# Replacements in a minibinder against a bacterial HNH endonuclease

The target is a bacterial HNH endonuclease, or possibly one domain of it. Its site combines an exposed strand, a short helical stretch and several loops.

Target sequence: MNTENKTFNIVEAAKAQKQYCDENPSPHFAPTSGRCWSCSRNIYEAVNHKGSEWNGVKYPDYVTGISVEKAGRELVTGCPHCNRSYCD

Starting minibinder, 86 residues: SMELIRQIREVVEKIREALERKKILFSKAEMRIEGDRLYLTLIYLDESEGNTLNTMFMNFNKKNERMLRIALRKWRKQLARIEKLN

This is the structural model for those sequences.
Amino acid sequence: MNTENKTFNIVEAAKAQKQYCDENPSPHFAPTSGRCWSCSRNIYEAVNHKGSEWNGVKYPDYVTGISVEKAGRELVTGCPHCNRSYCD
Amino acid sequence: SMELIRQIREVVEKIREALERKKILFSKAEMRIEGDRLYLTLIYLDESEGNTLNTMFMNFNKKNERMLRIALRKWRKQLARIEKLN
């Protein structure tokens, strides 16, 4: 099984998303620099969250953010941190 | 088109079923139509990528065929990725 390495780098991820949208003609919805106008965080920055228990279900620590690899392989349509859609 | 909306609904349902079958944490897959707007939500914890919480939200005019095709393509790719989990 191939486990993909995750690289979080704002400059490289922004570049990767631009290249993706150029090669797969589609609107570039994400803010060019990655800064979300709704929550002010950068969508390409990793944010760590501590896991907890919710409704009797335990969950592990988790990360939000869009890796360079993800930005290069799919269209970004919203903020991973605050869930704001950019598709309007 | 109504056909594109139907195809998106089918993919969202297949995603929801796959997430349930695989018992994936923090999961939700939903399509809502309110007036002329279509809302798509996909959330799941991706343990294969260091427990990254994948969140995807889209909303747009349901008659915008370009956006319908973009959404269908994006959600089909997510179904394929989810089917490969664990």
């Amino acid at each position: 099984m191939n486990t993909e390495n995750k690289t979080f780098n704002i400059v490289e991820a922004a570049k990767a998303q631009k290249q993706y949208c150029d090669e797969n003609p589609s609107p570039h919805f994400a803010p060019t620099s990655g800064r979300c106008w709704s929550c002010s965080r950068n969508i390409y920055e990793a944010v760590n969250h501590k896991g907890s228990e919710w409704n009797g279900v335990k969950y592990p620590d988790y990360v939000t953010g869009i890796s360079v690899e993800k930005a290069g392989r799919e269209l970004v349509t919203g903020c991973p941190h605050c869930n704001r859609s950019y598709c309007d | 088109s109504m056909e594109l909306i139907r195809q998106i609904r089918e993919v969202v349902e297949k995603i929801r079923e796959a997430l349930e079958r695989k018992k994936i944490l923090f999961s939700k897959a939903e399509m809502r139509i309110e007036g002329d707007r279509l809302y798509l939500t996909l959330i799941y914890l991706d343990e294969s990528e260091g427990n990254t919480l994948n969140t995807m939200f889209m909303n747009f005019n349901k008659k915008n065929e370009r956006m319908l095709r973009i959404a269908l393509r994006k959600w089909r790719k997510q179904l394929a990725r989810i089917e490969k989990l664990n």

The binder's third strand pairs with the backbone of target V63 and continues past target T77 and S85. A binder loop and the second strand meet target Y59, P60 and Y62, while the second helix faces target P27, F29 and L75.

All structures, and all gains, losses and neutral results, are estimated by computation rather than measured. Each variant is compared with the baseline, the best design so far, and its replacements carry forward only if it ranks better. Replacements always refer to the binder.

## I70L

Q: Binder I70, in the second helix, rests against target P27. What does leucine do here?

A: It is predicted to be tolerated. L70 touches target F29 and L75 instead, apparently trading one nonpolar surface for a comparable one.

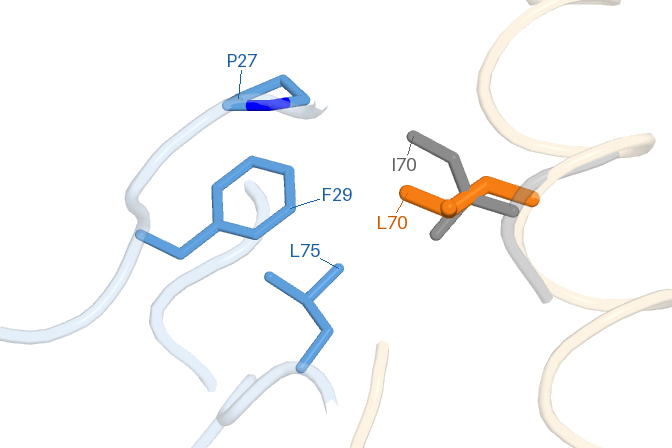
I70L with target P27, F29 and L75, showing the old side chain in gray, the new in orange and target residues in blue. In every panel, a dashed line is a polar contact in that particular model; the text goes by what most predictions agree on, which may be fewer bonds.

## F26Y

Q: Binder loop residue F26 lies against target Y59 and Y62. Does adding a hydroxyl matter?

A: The variant ranks better and becomes the baseline. Y26 keeps those aromatic neighbors, touches target P60 and hydrogen-bonds to its backbone. That added bond probably explains the gain.

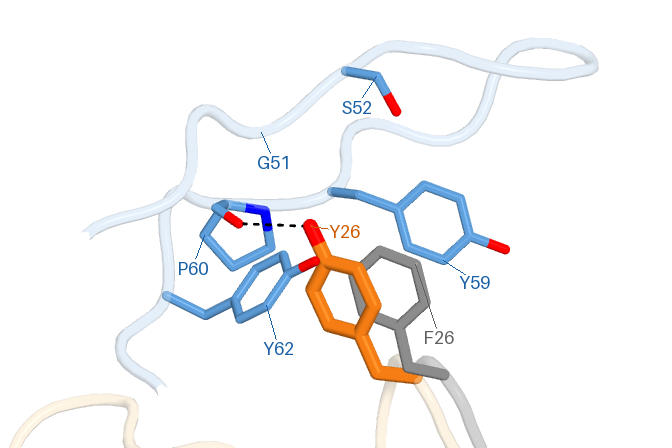
F26Y with target G51, S52, Y59, P60 and Y62.

## L53F

Q: Binder L53, in the third strand, contacts target Y62 and T64 and pairs with the V63 backbone. How does phenylalanine fare?

A: It is predicted to weaken binding. F53 keeps the pairing and target Y62 but leaves T64 for Y59. Despite new contacts farther along the strand, the ring may fit this spot less well.

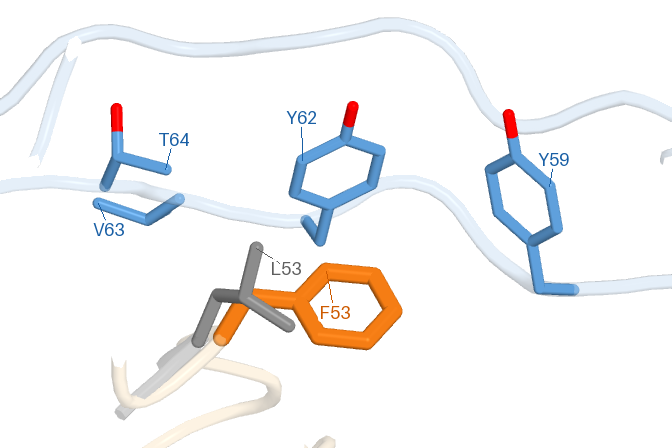
L53F with target Y59, Y62, V63 and T64.

## L45Y

Q: In the baseline, binder L45 on the second strand only grazes target P60 and Y62. What follows from tyrosine?

A: The ranking is about the same. Y45 meets both residues more fully, but binder L53 loses target T64, possibly cancelling the benefit.

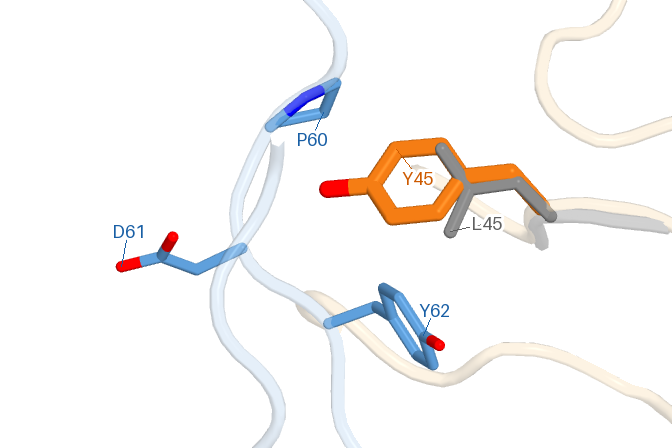
L45Y with target P60, D61 and Y62.

## L45F and R73A

Q: Binder L45 brushes target P60 and Y62, and binder R73, in the second helix, brushes target N24. What if they become phenylalanine and alanine?

A: The pair is predicted to be tolerated. F45 settles against target P60 and Y62, while A73 has no lasting contact. Position 45 again seems to accommodate a ring.

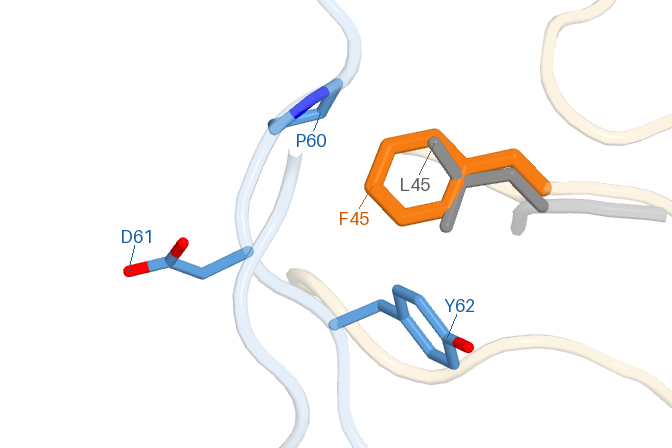
L45F with target P60, D61 and Y62.

## N51M and T52V

Q: On the binder's third strand, N51 pairs with the target V63 backbone and T52 touches target K6. How do nonpolar replacements compare?

A: They rank worse, and the binder shifts position. M51 keeps the pairing and adds target Y62 and T64, while V52 skims target K70. Binder L53 loses its Y62 contact and V63 pairing with the target, so a disturbed strand may be the cost. Neither replacement can be singled out.

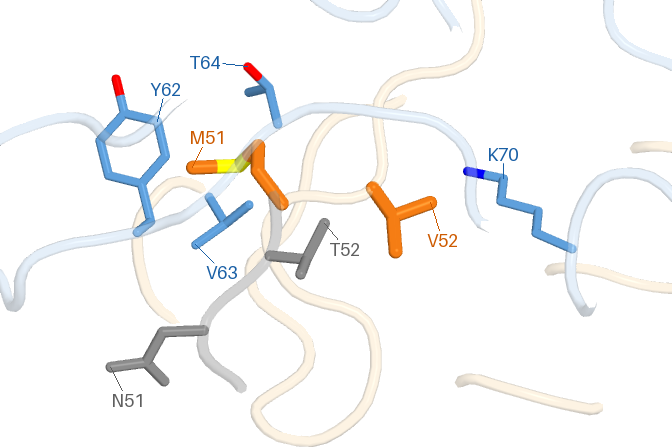
N51M and T52V with target Y62, V63, T64 and K70, the old binder overlaid on the new pose.

## N59T

Q: Binder N59, in the third strand, hydrogen-bonds through its backbone to target S85. What does threonine change?

A: It is predicted to strengthen binding and joins the baseline. T59 keeps the bond and nestles against target S85, while binder R37 gains a salt bridge to target D88. Threonine's preference for strands may also help.

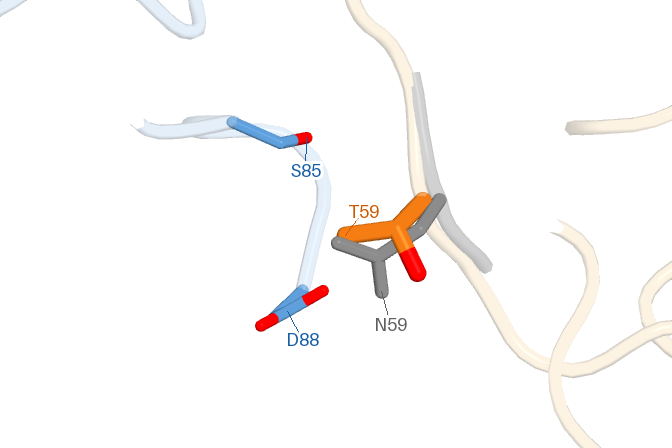
N59T with target S85 and D88.

## L45F and R81M

Q: Binder L45 touches target P60, and binder R81, in the second helix, sits near the likewise positive target R73. What do phenylalanine and methionine bring?

A: The variant ranks worse. F45 contacts target P60 and Y62, but M81 only grazes target R73 and E74, and binder K74 loses its salt bridge to target E74. Since L45F is tolerated alongside R73A, R81M is the likelier cause, though it is not isolated.

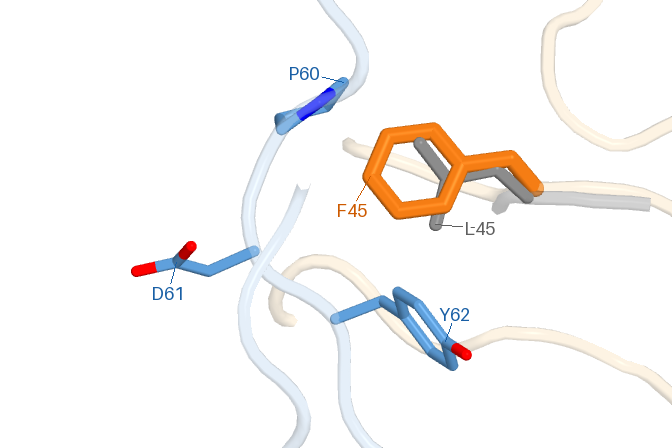
L45F with target P60, D61 and Y62.

## L45V

Q: Binder L45 leans on target P60. How does the shorter valine compare?

A: It ranks far worse. V45 has no stable target contact, and binder T55 loses its backbone hydrogen bond to target K70. Valine is nonpolar but probably lacks the reach.

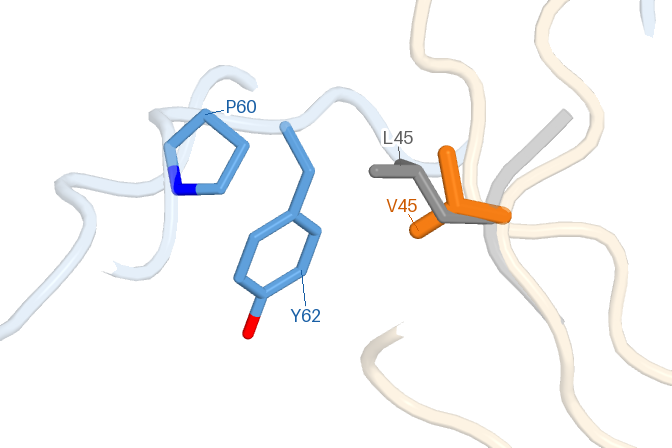
L45V with target P60 and Y62.

## T59S

Q: Binder T59 touches target S85 and bonds to it through the backbone. What happens without its methyl group?

A: Predicted binding changes little. S59 keeps the hydrogen bond but loses the close packing, suggesting that this packing alone does not explain threonine's advantage over asparagine.

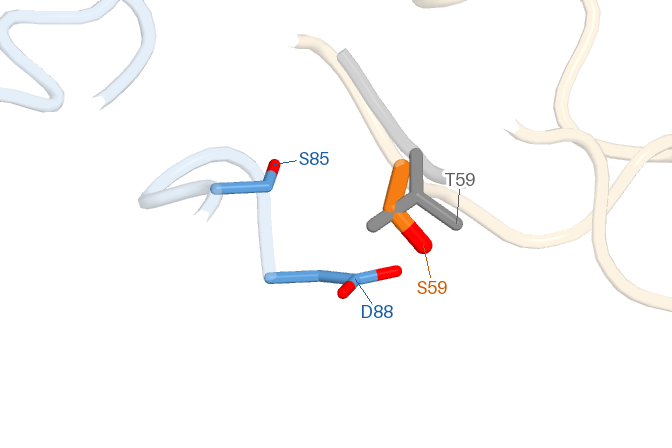
T59S with target S85 and D88.

## F57L

Q: Binder F57, in the third strand, contacts target N83, and its backbone bonds to target T77. What is the effect of leucine?

A: The variant ranks about level. L57 preserves both interactions, so the ring appears dispensable.

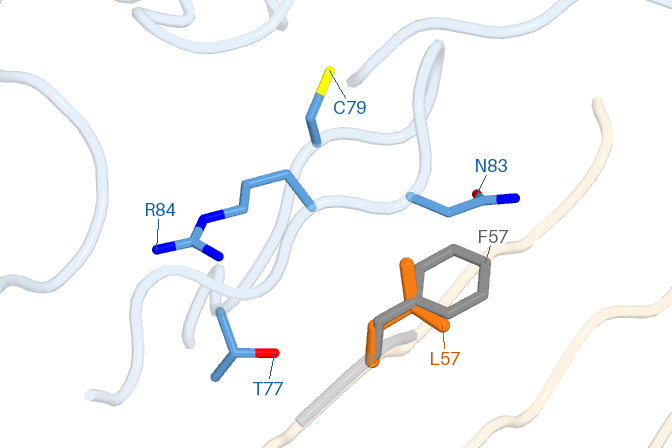
F57L with target T77, C79, N83 and R84.

## L45K

Q: Binder L45 offers target P60 a nonpolar surface. How does the longer, charged lysine do?

A: It is predicted to be damaging. K45 makes no lasting target contact, and binder E49 loses a salt bridge to target K6. The charged tip presumably prefers water to the proline ring.

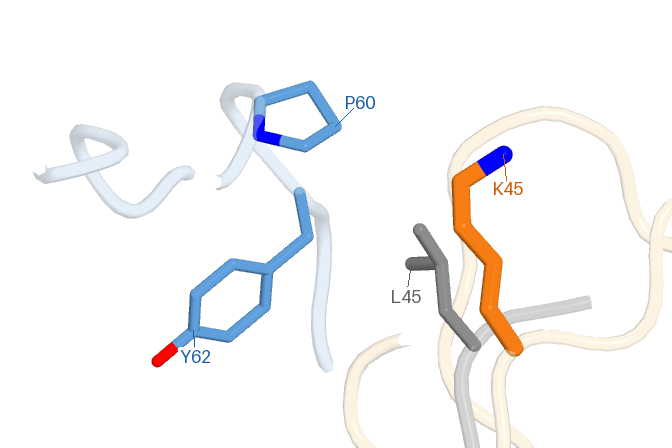
L45K with target P60 and Y62.

## L45T and N51L

Q: Binder L45 meets target P60, and binder N51 pairs with target V63. What comes of threonine and leucine, respectively?

A: Together they rank worse. L51 keeps the backbone pairing, but T45 loses contact, and binder T55 and F57 lose backbone bonds to the target. Threonine's resemblance to valine points toward position 45, without clearing N51L.

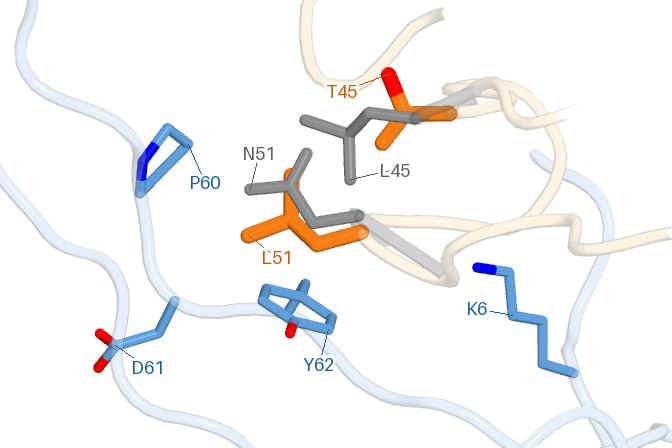
N51L and L45T with target K6, P60, D61 and Y62.

## N54S and K74E

Q: Binder N54, in the third strand, hydrogen-bonds to target K70. Binder K74, in the second helix, forms a salt bridge with target E74, bonds to the target L75 backbone and touches target T77. What do serine and a charge reversal do?

A: The variant ranks far better, and both replacements enter the baseline. S54 keeps the bond to target K70. Binder E74 gives up the salt bridge, lies against target Y20 and L75, and hydrogen-bonds to Y20 and the L75 backbone. Binder M56, I70 and R73 gain contacts with target E74, S26 and N24, respectively. Glutamate can accept a bond from tyrosine's hydroxyl and may seat the helix better, but neither replacement is tested alone.

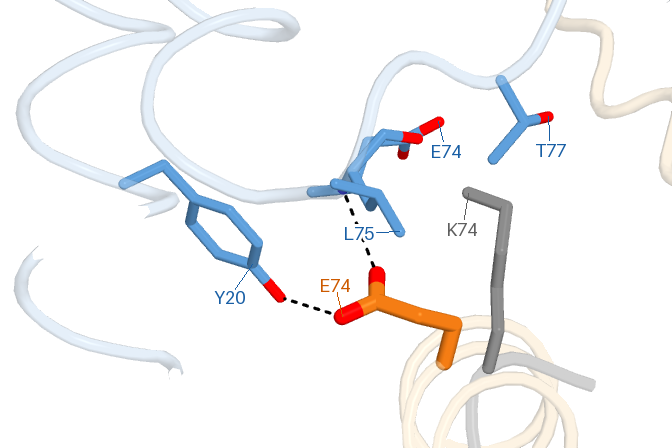
K74E with target Y20, E74, L75 and T77.

## D46E and E74V

Q: Binder D46, in the second strand, skims target R73, while binder E74 engages target Y20 and L75. How do glutamate at 46 and valine at 74 fare?

A: They are predicted to weaken binding. E46 remains marginal, and V74 retains only nonpolar contact with target L75. Losing the hydrogen bonds at 74 is the likelier reason, although D46E may contribute.

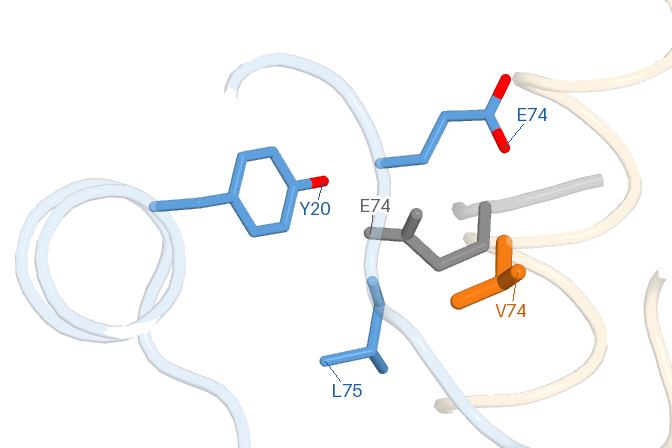
E74V with target Y20, E74 and L75.

## L25P

Q: Binder loop residue L25 rests on target Y59 and P60. What does proline do?

A: It ranks worse. P25 has no stable contact, and neighboring Y26 loses target Y59 and P60, including the hydrogen bond. Proline may reshape the loop as well as remove leucine's packing.

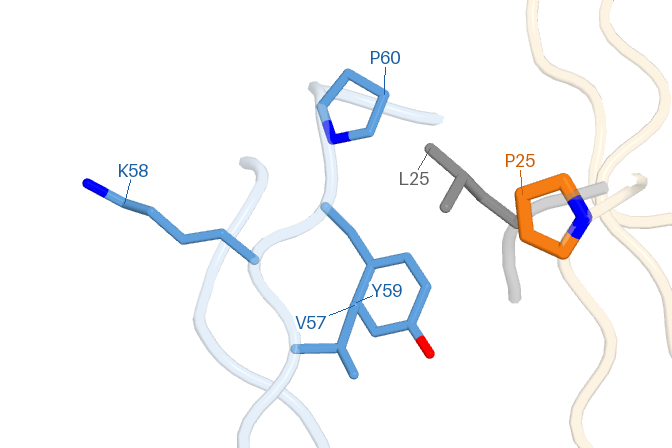
L25P with target V57, K58, Y59 and P60.

## L25R

Q: What if arginine takes binder L25's place against target Y59 and P60?

A: The replacement is predicted to be damaging. R25 touches target P60 and bonds to the target K58 backbone, yet binder Y26 suffers the same losses as with proline. Leucine seems to help position its neighbor.

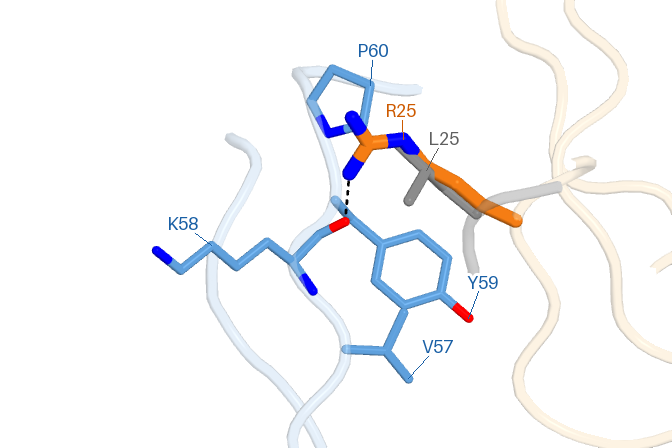
L25R with target V57, K58, Y59 and P60.

## Y26L and M67N

Q: Binder Y26 contacts target Y59, P60 and Y62, and binder M67, in the second helix, contacts target F29 and C87. What follows from leucine and asparagine?

A: The ranking hardly moves. L26 keeps target Y59 and Y62 but loses P60 and its hydrogen bond, while N67 only brushes target F29 and C87. Binder L45 and I70 gain contacts that might compensate, but the contacts do not clearly explain this result.

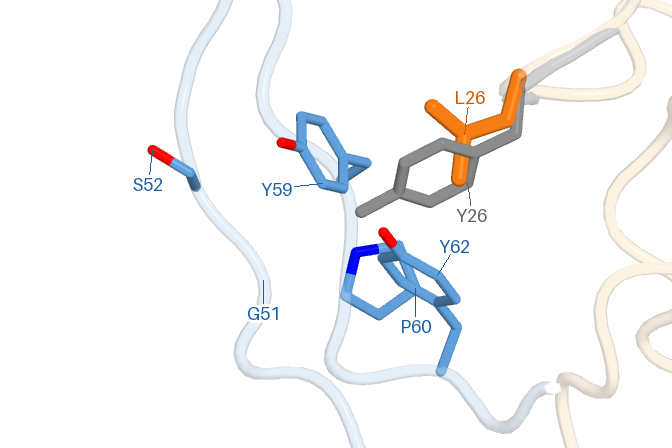
Y26L with target G51, S52, Y59, P60 and Y62.

## R66E

Q: Binder R66, in the second helix, lies against target P27. Does reversing its charge matter?

A: The reversal is predicted to be tolerated. E66 only grazes target P27, suggesting that this contact contributes little.

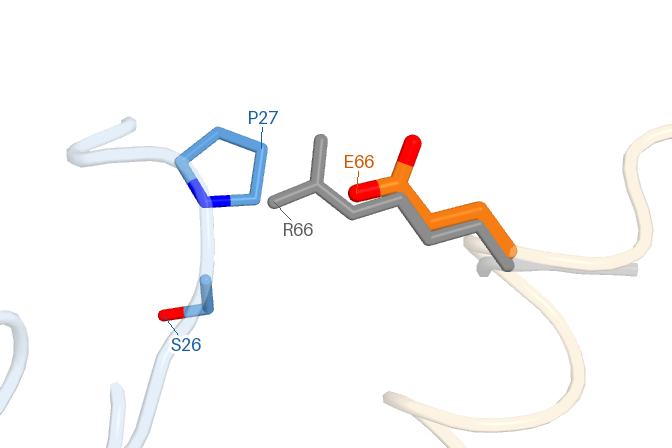
R66E with target S26 and P27.

## The best design

The best design is the N54S and K74E variant, which also carries F26Y and N59T. It ranks far better than the start, and its interface is predicted with confidence.

Final sequence: SMELIRQIREVVEKIREALERKKILYSKAEMRIEGDRLYLTLIYLDESEGNTLSTMFMTFNKKNERMLRIALREWRKQLARIEKLN

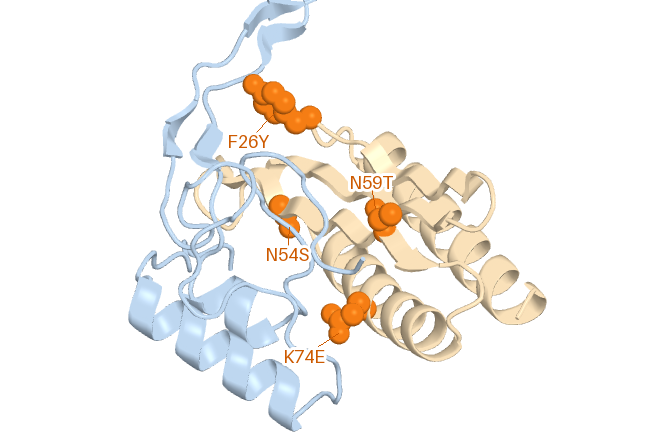
The final complex, with the target pale blue, the binder pale orange and side chains that differ from the start as orange spheres.

## What this target wants

Around target Y59, P60 and Y62, the predictions favor leucine at binder position 25, tyrosine at 26, and leucine or an aromatic ring at 45. Leucine at 26 is also tolerated alongside M67N. They disfavor proline or arginine at 25, and lysine or short, branched side chains at 45.

Along the binder's third strand, they favor intact backbone hydrogen bonds, leucine over phenylalanine at 53, either of those at 57, and threonine or serine at 59. Combining N51M with T52V is disfavored.

In the binder's second helix, they favor a glutamate at 74 that hydrogen-bonds to target Y20 and L75, together with serine at strand position 54. Binder positions 66 and 70 allow some variation, whereas the pairs containing E74V or R81M rank worse.